# Design review: an antibody Fv against toxin CcdB

The target was toxin CcdB.

Target sequence: MARFDVFLGSGNAPYLLDVQANELSDLNTRVVVPLIPVSEAPKPAQALNPIFKVDGAQCVMVTQYLAAIPAKTLKKATCSLADRRDEITAALDLLFFGF

Starting Fv: VH: EVKLEESGGGLVQPGGSMKLSCAASGFTFSDFYMNWVRQSPEKGLEWVAEILDKYYEYAIYYAESVKERFTILRDDSKSSVYLQMNSLRAEDTGIYYCSRLRLTISRGFYFIMDVWGAGTTVTVSS VL: DIQMTQSPTSLSASVGETVTITCRTSENVYSSLTWYQQKQGKSPQVLVYNAKNLADGVPSRFSGSGSGTQYSLKINSLQPEDFGTYYCQHLYGFPSTFGGGTKLEIK

All structures and effects described here came from computational prediction rather than measurement, and real binding may differ.

## CDR-L1 and CDR-H3

The first step was L:S32K (H: and L: mark the binder's heavy and light chains, target residues have no prefix, and each chain is numbered sequentially). After this swap, the binder was predicted to bind more tightly. Neither the serine nor the longer, positively charged lysine made lasting contact with the target from this CDR-L1 position, so the contacts did not explain the gain. The variant became the parent sequence, the base for further swaps.

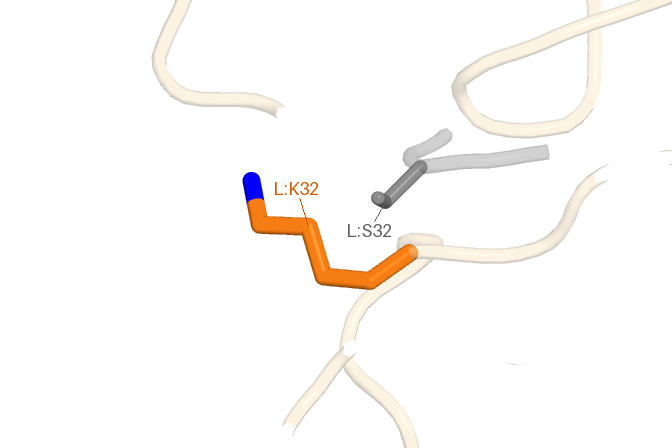
L:S32K, with no target residue near enough to draw; close-ups show the old side chain in gray, the new one in orange and target residues in blue. In every panel, a dashed line is a polar contact in that particular model; the text follows the consensus of the predictions, so the two can differ.

Predicted binding by the H:L103D variant surpassed that of the parent sequence. In CDR-H3, aspartate rested against target A45 as leucine had, while L:L91 gained a contact with K43. A partly exposed site might suit a carboxylate better than a hydrophobic side chain, although the contacts did not establish this. The swap was kept.

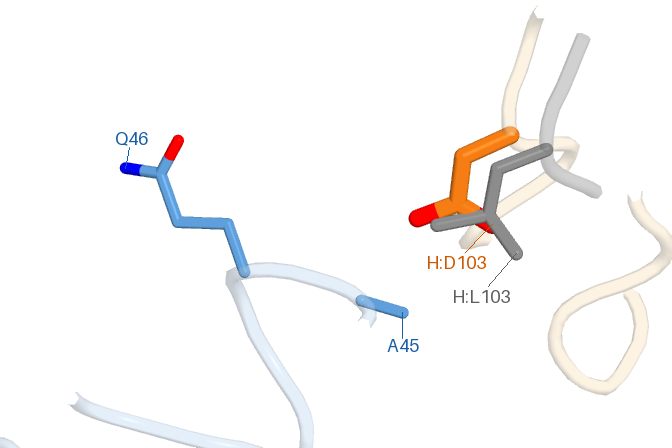
H:L103D beside target A45 and Q46.

## The CDR-H2 tyrosines and their neighbours

With H:Y55M, the binder appeared in the model to hold the target far less tightly. The tyrosine had lain against Q46, P50 and I51 and hydrogen-bonded to the I51 backbone, whereas methionine reached only Q46. Contacts from H:A59 to V38 and H:Y61 to S39 also disappeared, though H:I105 picked up target L94. A flexible thioether probably could not replace the broad ring and its hydrogen bond, and the tyrosine stayed.

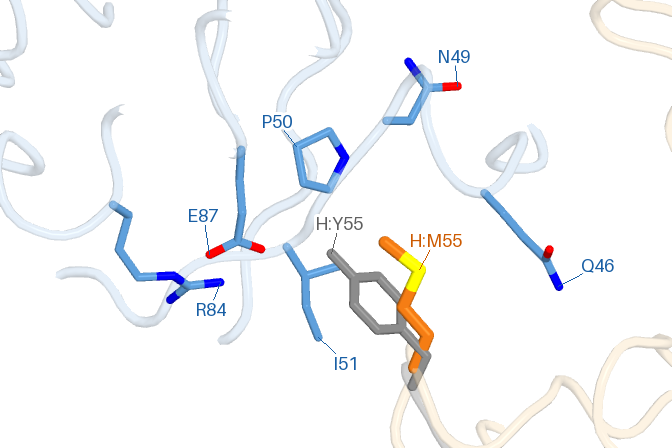
H:Y55M with target Q46, N49, P50, I51, R84 and E87.

The next step paired H:Y56W with H:F111Y, and against the parent sequence its predicted binding was much weaker. H:Y56 had fitted among P44, Q46 and I51 while hydrogen-bonding to the backbone of A45, Q46 and N49. H:F111, in CDR-H3, had covered K43, P44 and A45. The variant could not be placed reliably on the target, leaving its contacts unknown. Extra bulk at either site may have been responsible, and both swaps were dropped.

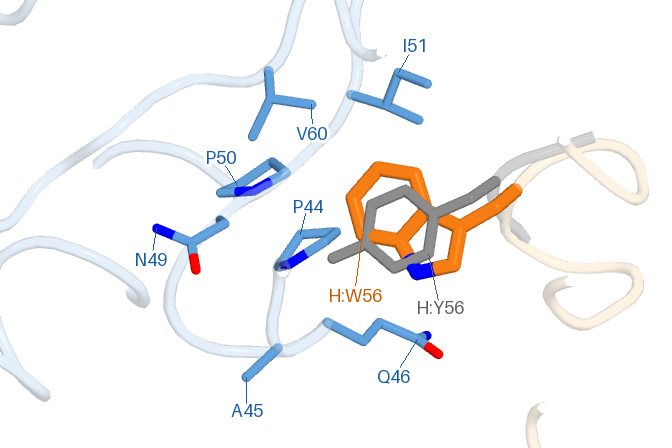
H:Y56W laid onto the parent sequence's pose, with target residues including P44, Q46, N49 and I51.

After H:Y56F and L:S96Y, the binder was expected to bind far more loosely. Phenylalanine kept the ring at H:56 but lacked the hydroxyl suited to bonding with the target backbone. In CDR-L3, a bulky tyrosine replaced a serine that had hydrogen-bonded to K43. No dependable arrangement of the complex emerged, so lost polar contacts and crowding remained only possible causes. Neither swap was retained.

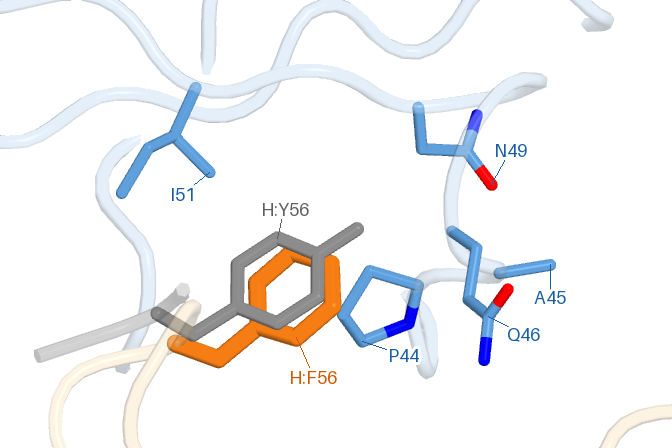
H:Y56F with target P44, A45, Q46, N49 and I51.

Modelled binding by the variant carrying H:D53N and H:Y110G exceeded that of the parent sequence. The first swap removed a negative charge from CDR-H2, where old and new residues alike only grazed Q46. The second removed a CDR-H3 ring that had no regular target partner. Contacts from H:F109 to target L94, L:L91 to K43 and L:Y92 to P42 were lost, so the interface offered no clear reason for the gain. Both swaps went forward together.

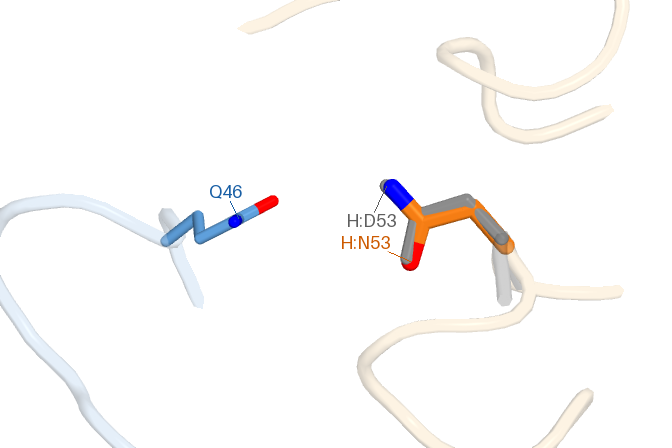
H:D53N next to target Q46.

## Around target V38 and K43

With H:A59D and L:F94L, the binder was predicted to grip the target much less tightly. Aspartate still met V38 from CDR-H2, but placed a charge beside that nonpolar side chain. Framework residue H:Y61 lost its hydrogen bond to the V38 backbone and its contact with S39, and H:Y56 lost its bond to the Q46 backbone. In CDR-L3, leucine only brushed K43, where phenylalanine had lain against it. The two effects could not be separated, and the pair was discarded.

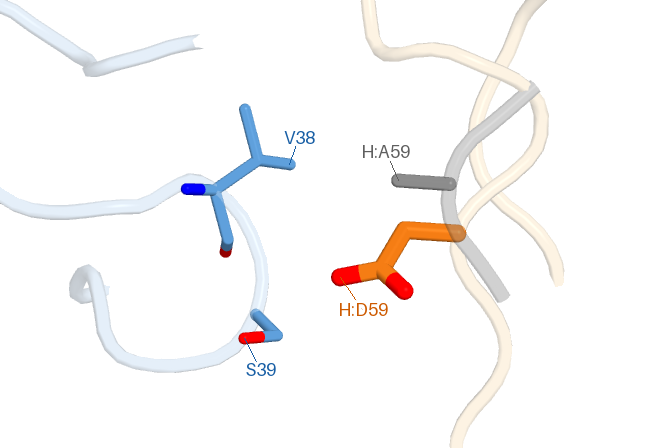
H:A59D beside target V38 and S39.

Compared with the parent sequence, H:E50K plus L:F94Y gave far weaker computed binding. H:E50 in CDR-H2 had formed a salt bridge with K43, which L:F94 also flanked. The variant's position on the target was too uncertain to interpret. Repulsion between two lysines was a plausible cause, though the added hydroxyl at L:94 could have contributed. The parent sequence was unchanged.

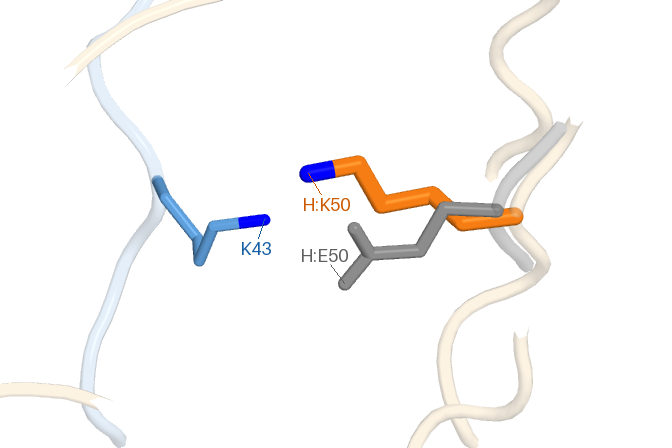
H:E50K laid onto the parent sequence's pose, near target K43.

## The loops facing target A45 and Q46

After H:N53F, the binder was predicted to bind about as before. Phenylalanine made fuller contact with Q46 than the glancing asparagine had, which suggested that simply covering more of this polar residue brought little benefit. Asparagine remained.

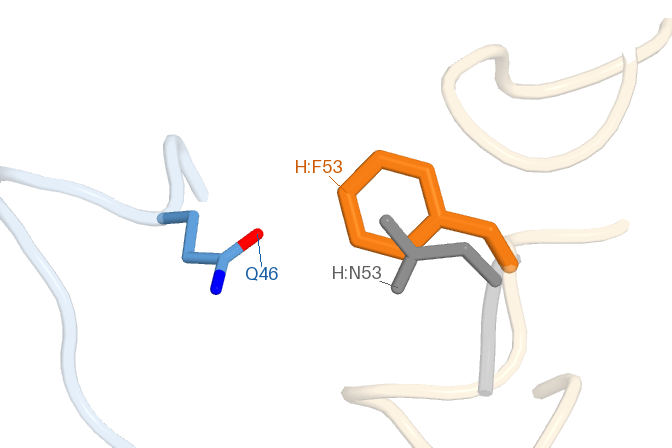
H:N53F next to target Q46.

Predicted binding by the H:D103L variant fell far short of the parent sequence's. This step restored the original leucine, and once again both residues touched A45. The contacts did not account for the difference, but swaps in both directions, on different backgrounds, now favored the small, charged side chain. Aspartate was retained.

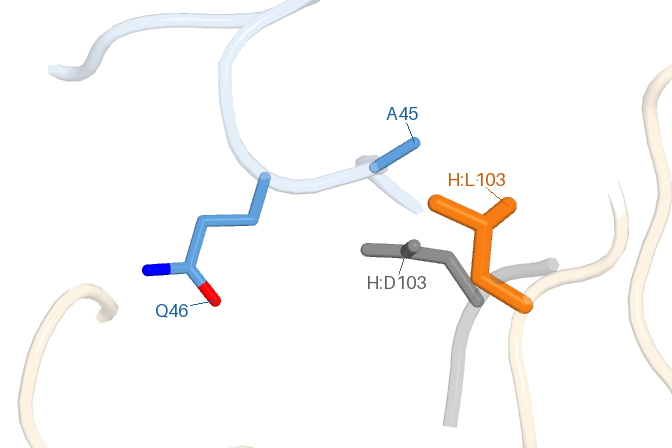
H:D103L beside target A45 and Q46.

With H:F111N and L:G93A, the modelled binder appeared to bind far less tightly. The phenylalanine had spanned K43, P44 and A45, while asparagine met only K43. Position L:93 in CDR-L3 had no persistent target contact in either form, although K43 gained hydrogen bonds with L:S96 and, backbone to backbone, with L:Y92. Losing the nonpolar cover over P44 and A45 may have outweighed these, or removing glycine may have strained the light-chain loop. Neither swap was kept.

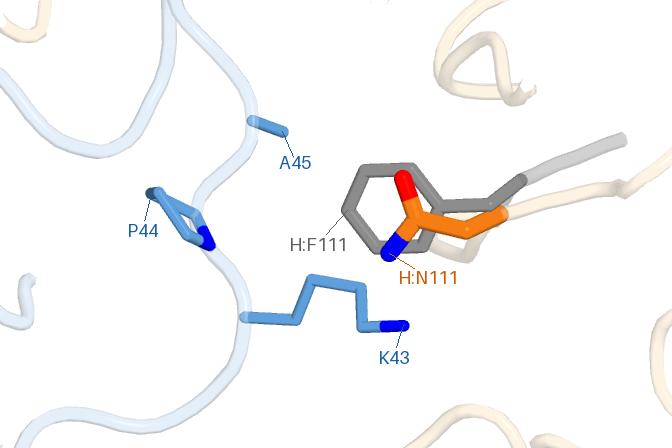
H:F111N with target K43, P44 and A45.

H:I105P was roughly equivalent to the parent sequence in predicted binding. Neither isoleucine nor proline consistently reached the target from this CDR-H3 position. Elsewhere, H:N53 gained a hydrogen bond to Q46, L:L91 regained K43, and H:F109 traded A45 for target L94. The loop seemed to accommodate a rigid proline without net benefit, and the swap was set aside.

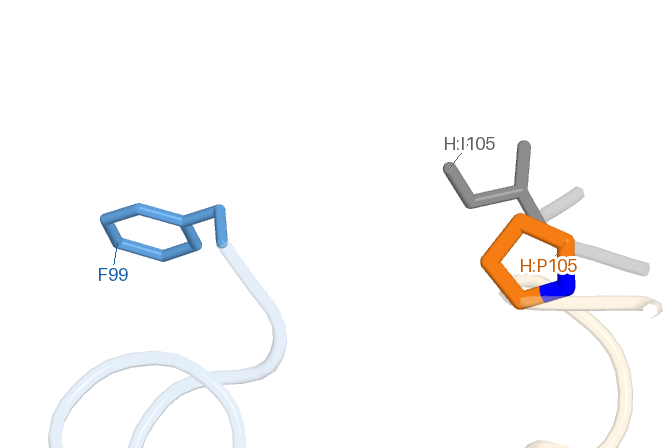
H:I105P near target F99.

After H:Y55G, the binder was predicted to bind more loosely. Glycine left only a faint contact with I51, giving up Q46, P50 and the hydrogen bond to the I51 backbone. New hydrogen bonds joined the H:D31 backbone to Q46 and H:D103 to the Q46 backbone, perhaps explaining why the penalty was smaller than with methionine. Both results pointed to a preference for tyrosine, which stayed.

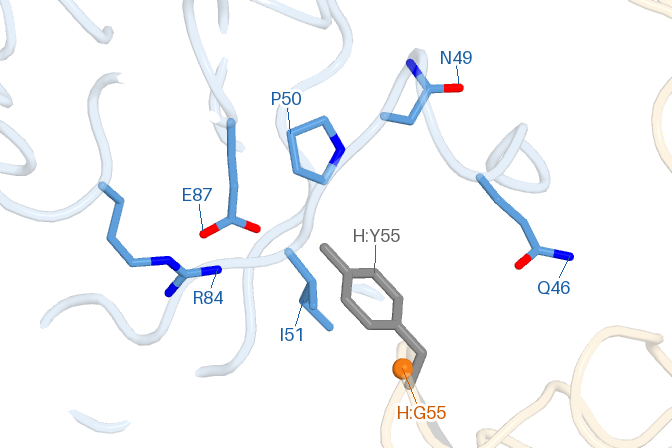
H:Y55G with target Q46, N49, P50, I51, R84 and E87.

## Around target L48 and I51

Computed binding by the variant with H:I105L and L:F94N surpassed that of the parent sequence. Where isoleucine had found no stable partner, leucine settled against A45, L48 and F99, and H:N53 gained a hydrogen bond to Q46. Asparagine at L:94 gave up the contact with K43. Leucine branches farther from the backbone than isoleucine, which may have helped it reach this hydrophobic patch, but neither swap was tested alone. Both entered the parent sequence.

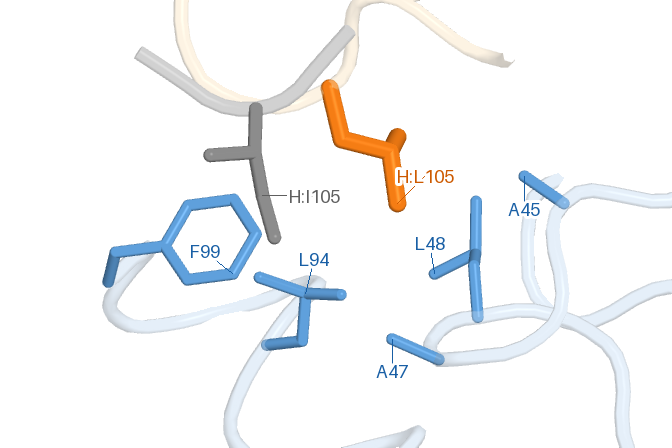
H:I105L with target A45, A47, L48, L94 and F99.

With H:N53Q and H:Y56M, the binder was expected to hold the target far less tightly. Glutamine still hydrogen-bonded to Q46 and also leaned against it. Methionine touched P44, A45, Q46, P50 and I51, but lacked the tyrosine's bonds to the Q46 and N49 backbone. H:Y33 traded its K43 contact for a bond to the Q46 backbone, and H:E57 gained I51 and a salt bridge with R84, while H:L52 lost P44 and H:Y55 lost P50. The new contacts probably could not replace the tyrosine's polar anchoring, although glutamine may have shared the blame. The pair was dropped.

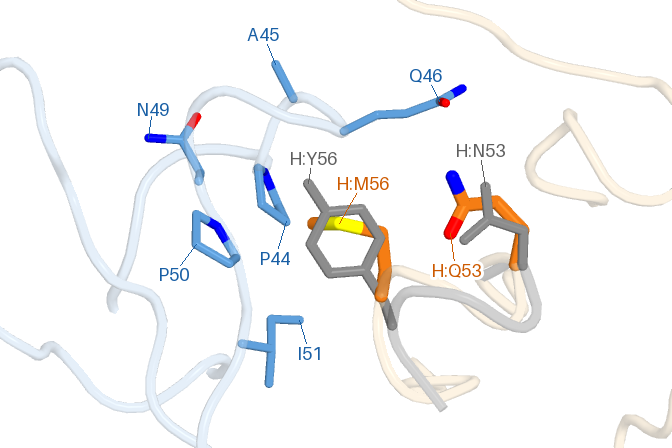
H:Y56M and H:N53Q, with the old binder laid onto the new pose, near target P44, A45, Q46, N49, P50 and I51.

Set against the parent sequence, H:E57F with H:F109L gave about equal predicted binding. In CDR-H2, phenylalanine lost the glutamate's hydrogen bond to Q58 but still touched that residue and added I51. In CDR-H3, leucine met L48 as phenylalanine had. Either both swaps were tolerated or their effects cancelled, and neither was adopted.

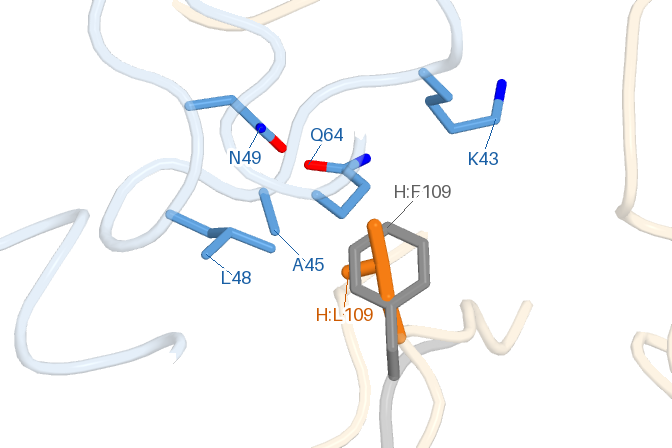
H:F109L with target K43, A45, L48, N49 and Q64.

## The whole interface

The best design carried H:D53N, H:L103D, H:I105L, H:Y110G, L:S32K and L:F94N. It was predicted to bind far better than the starting Fv, and its interface was modelled with confidence.

Final Fv: VH: EVKLEESGGGLVQPGGSMKLSCAASGFTFSDFYMNWVRQSPEKGLEWVAEILNKYYEYAIYYAESVKERFTILRDDSKSSVYLQMNSLRAEDTGIYYCSRLRDTLSRGFGFIMDVWGAGTTVTVSS VL: DIQMTQSPTSLSASVGETVTITCRTSENVYSKLTWYQQKQGKSPQVLVYNAKNLADGVPSRFSGSGSGTQYSLKINSLQPEDFGTYYCQHLYGNPSTFGGGTKLEIK

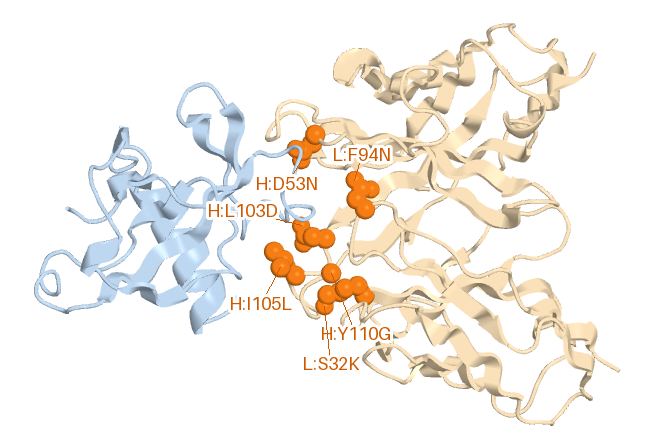
The final complex, with the target in pale blue, the binder in pale orange and side chains that differ from the start as orange spheres.

The predictions favored a binder that held the target stretch from K43 to I51 mainly through its heavy chain. Tyrosines at H:55 and H:56 supplied both broad rings and hydrogen bonds to the target backbone, with H:Y33 and H:Y61 adding backbone bonds at P44 and V38. K43 sat between an acidic partner at H:50 and the nonpolar surfaces of H:L101 and H:F111, the latter also covering P44 and A45. Of these positions, only H:55 was tested alone.

The predictions also favored aspartate over leucine at H:103 and lysine over serine at L:32, for reasons the contacts left open. Leucine at H:105, facing L48 and F99, and asparagine at H:53, facing Q46, each arrived in a favorable pair. Aromatic rings appeared dispensable at L:94, H:109 and H:110.

The changes to avoid, on this computed evidence, were replacing H:Y55 and restoring leucine at H:103. Paired swaps argued less directly against altering H:Y56 or H:F111, reversing the charge at H:50, or placing an acid beside V38.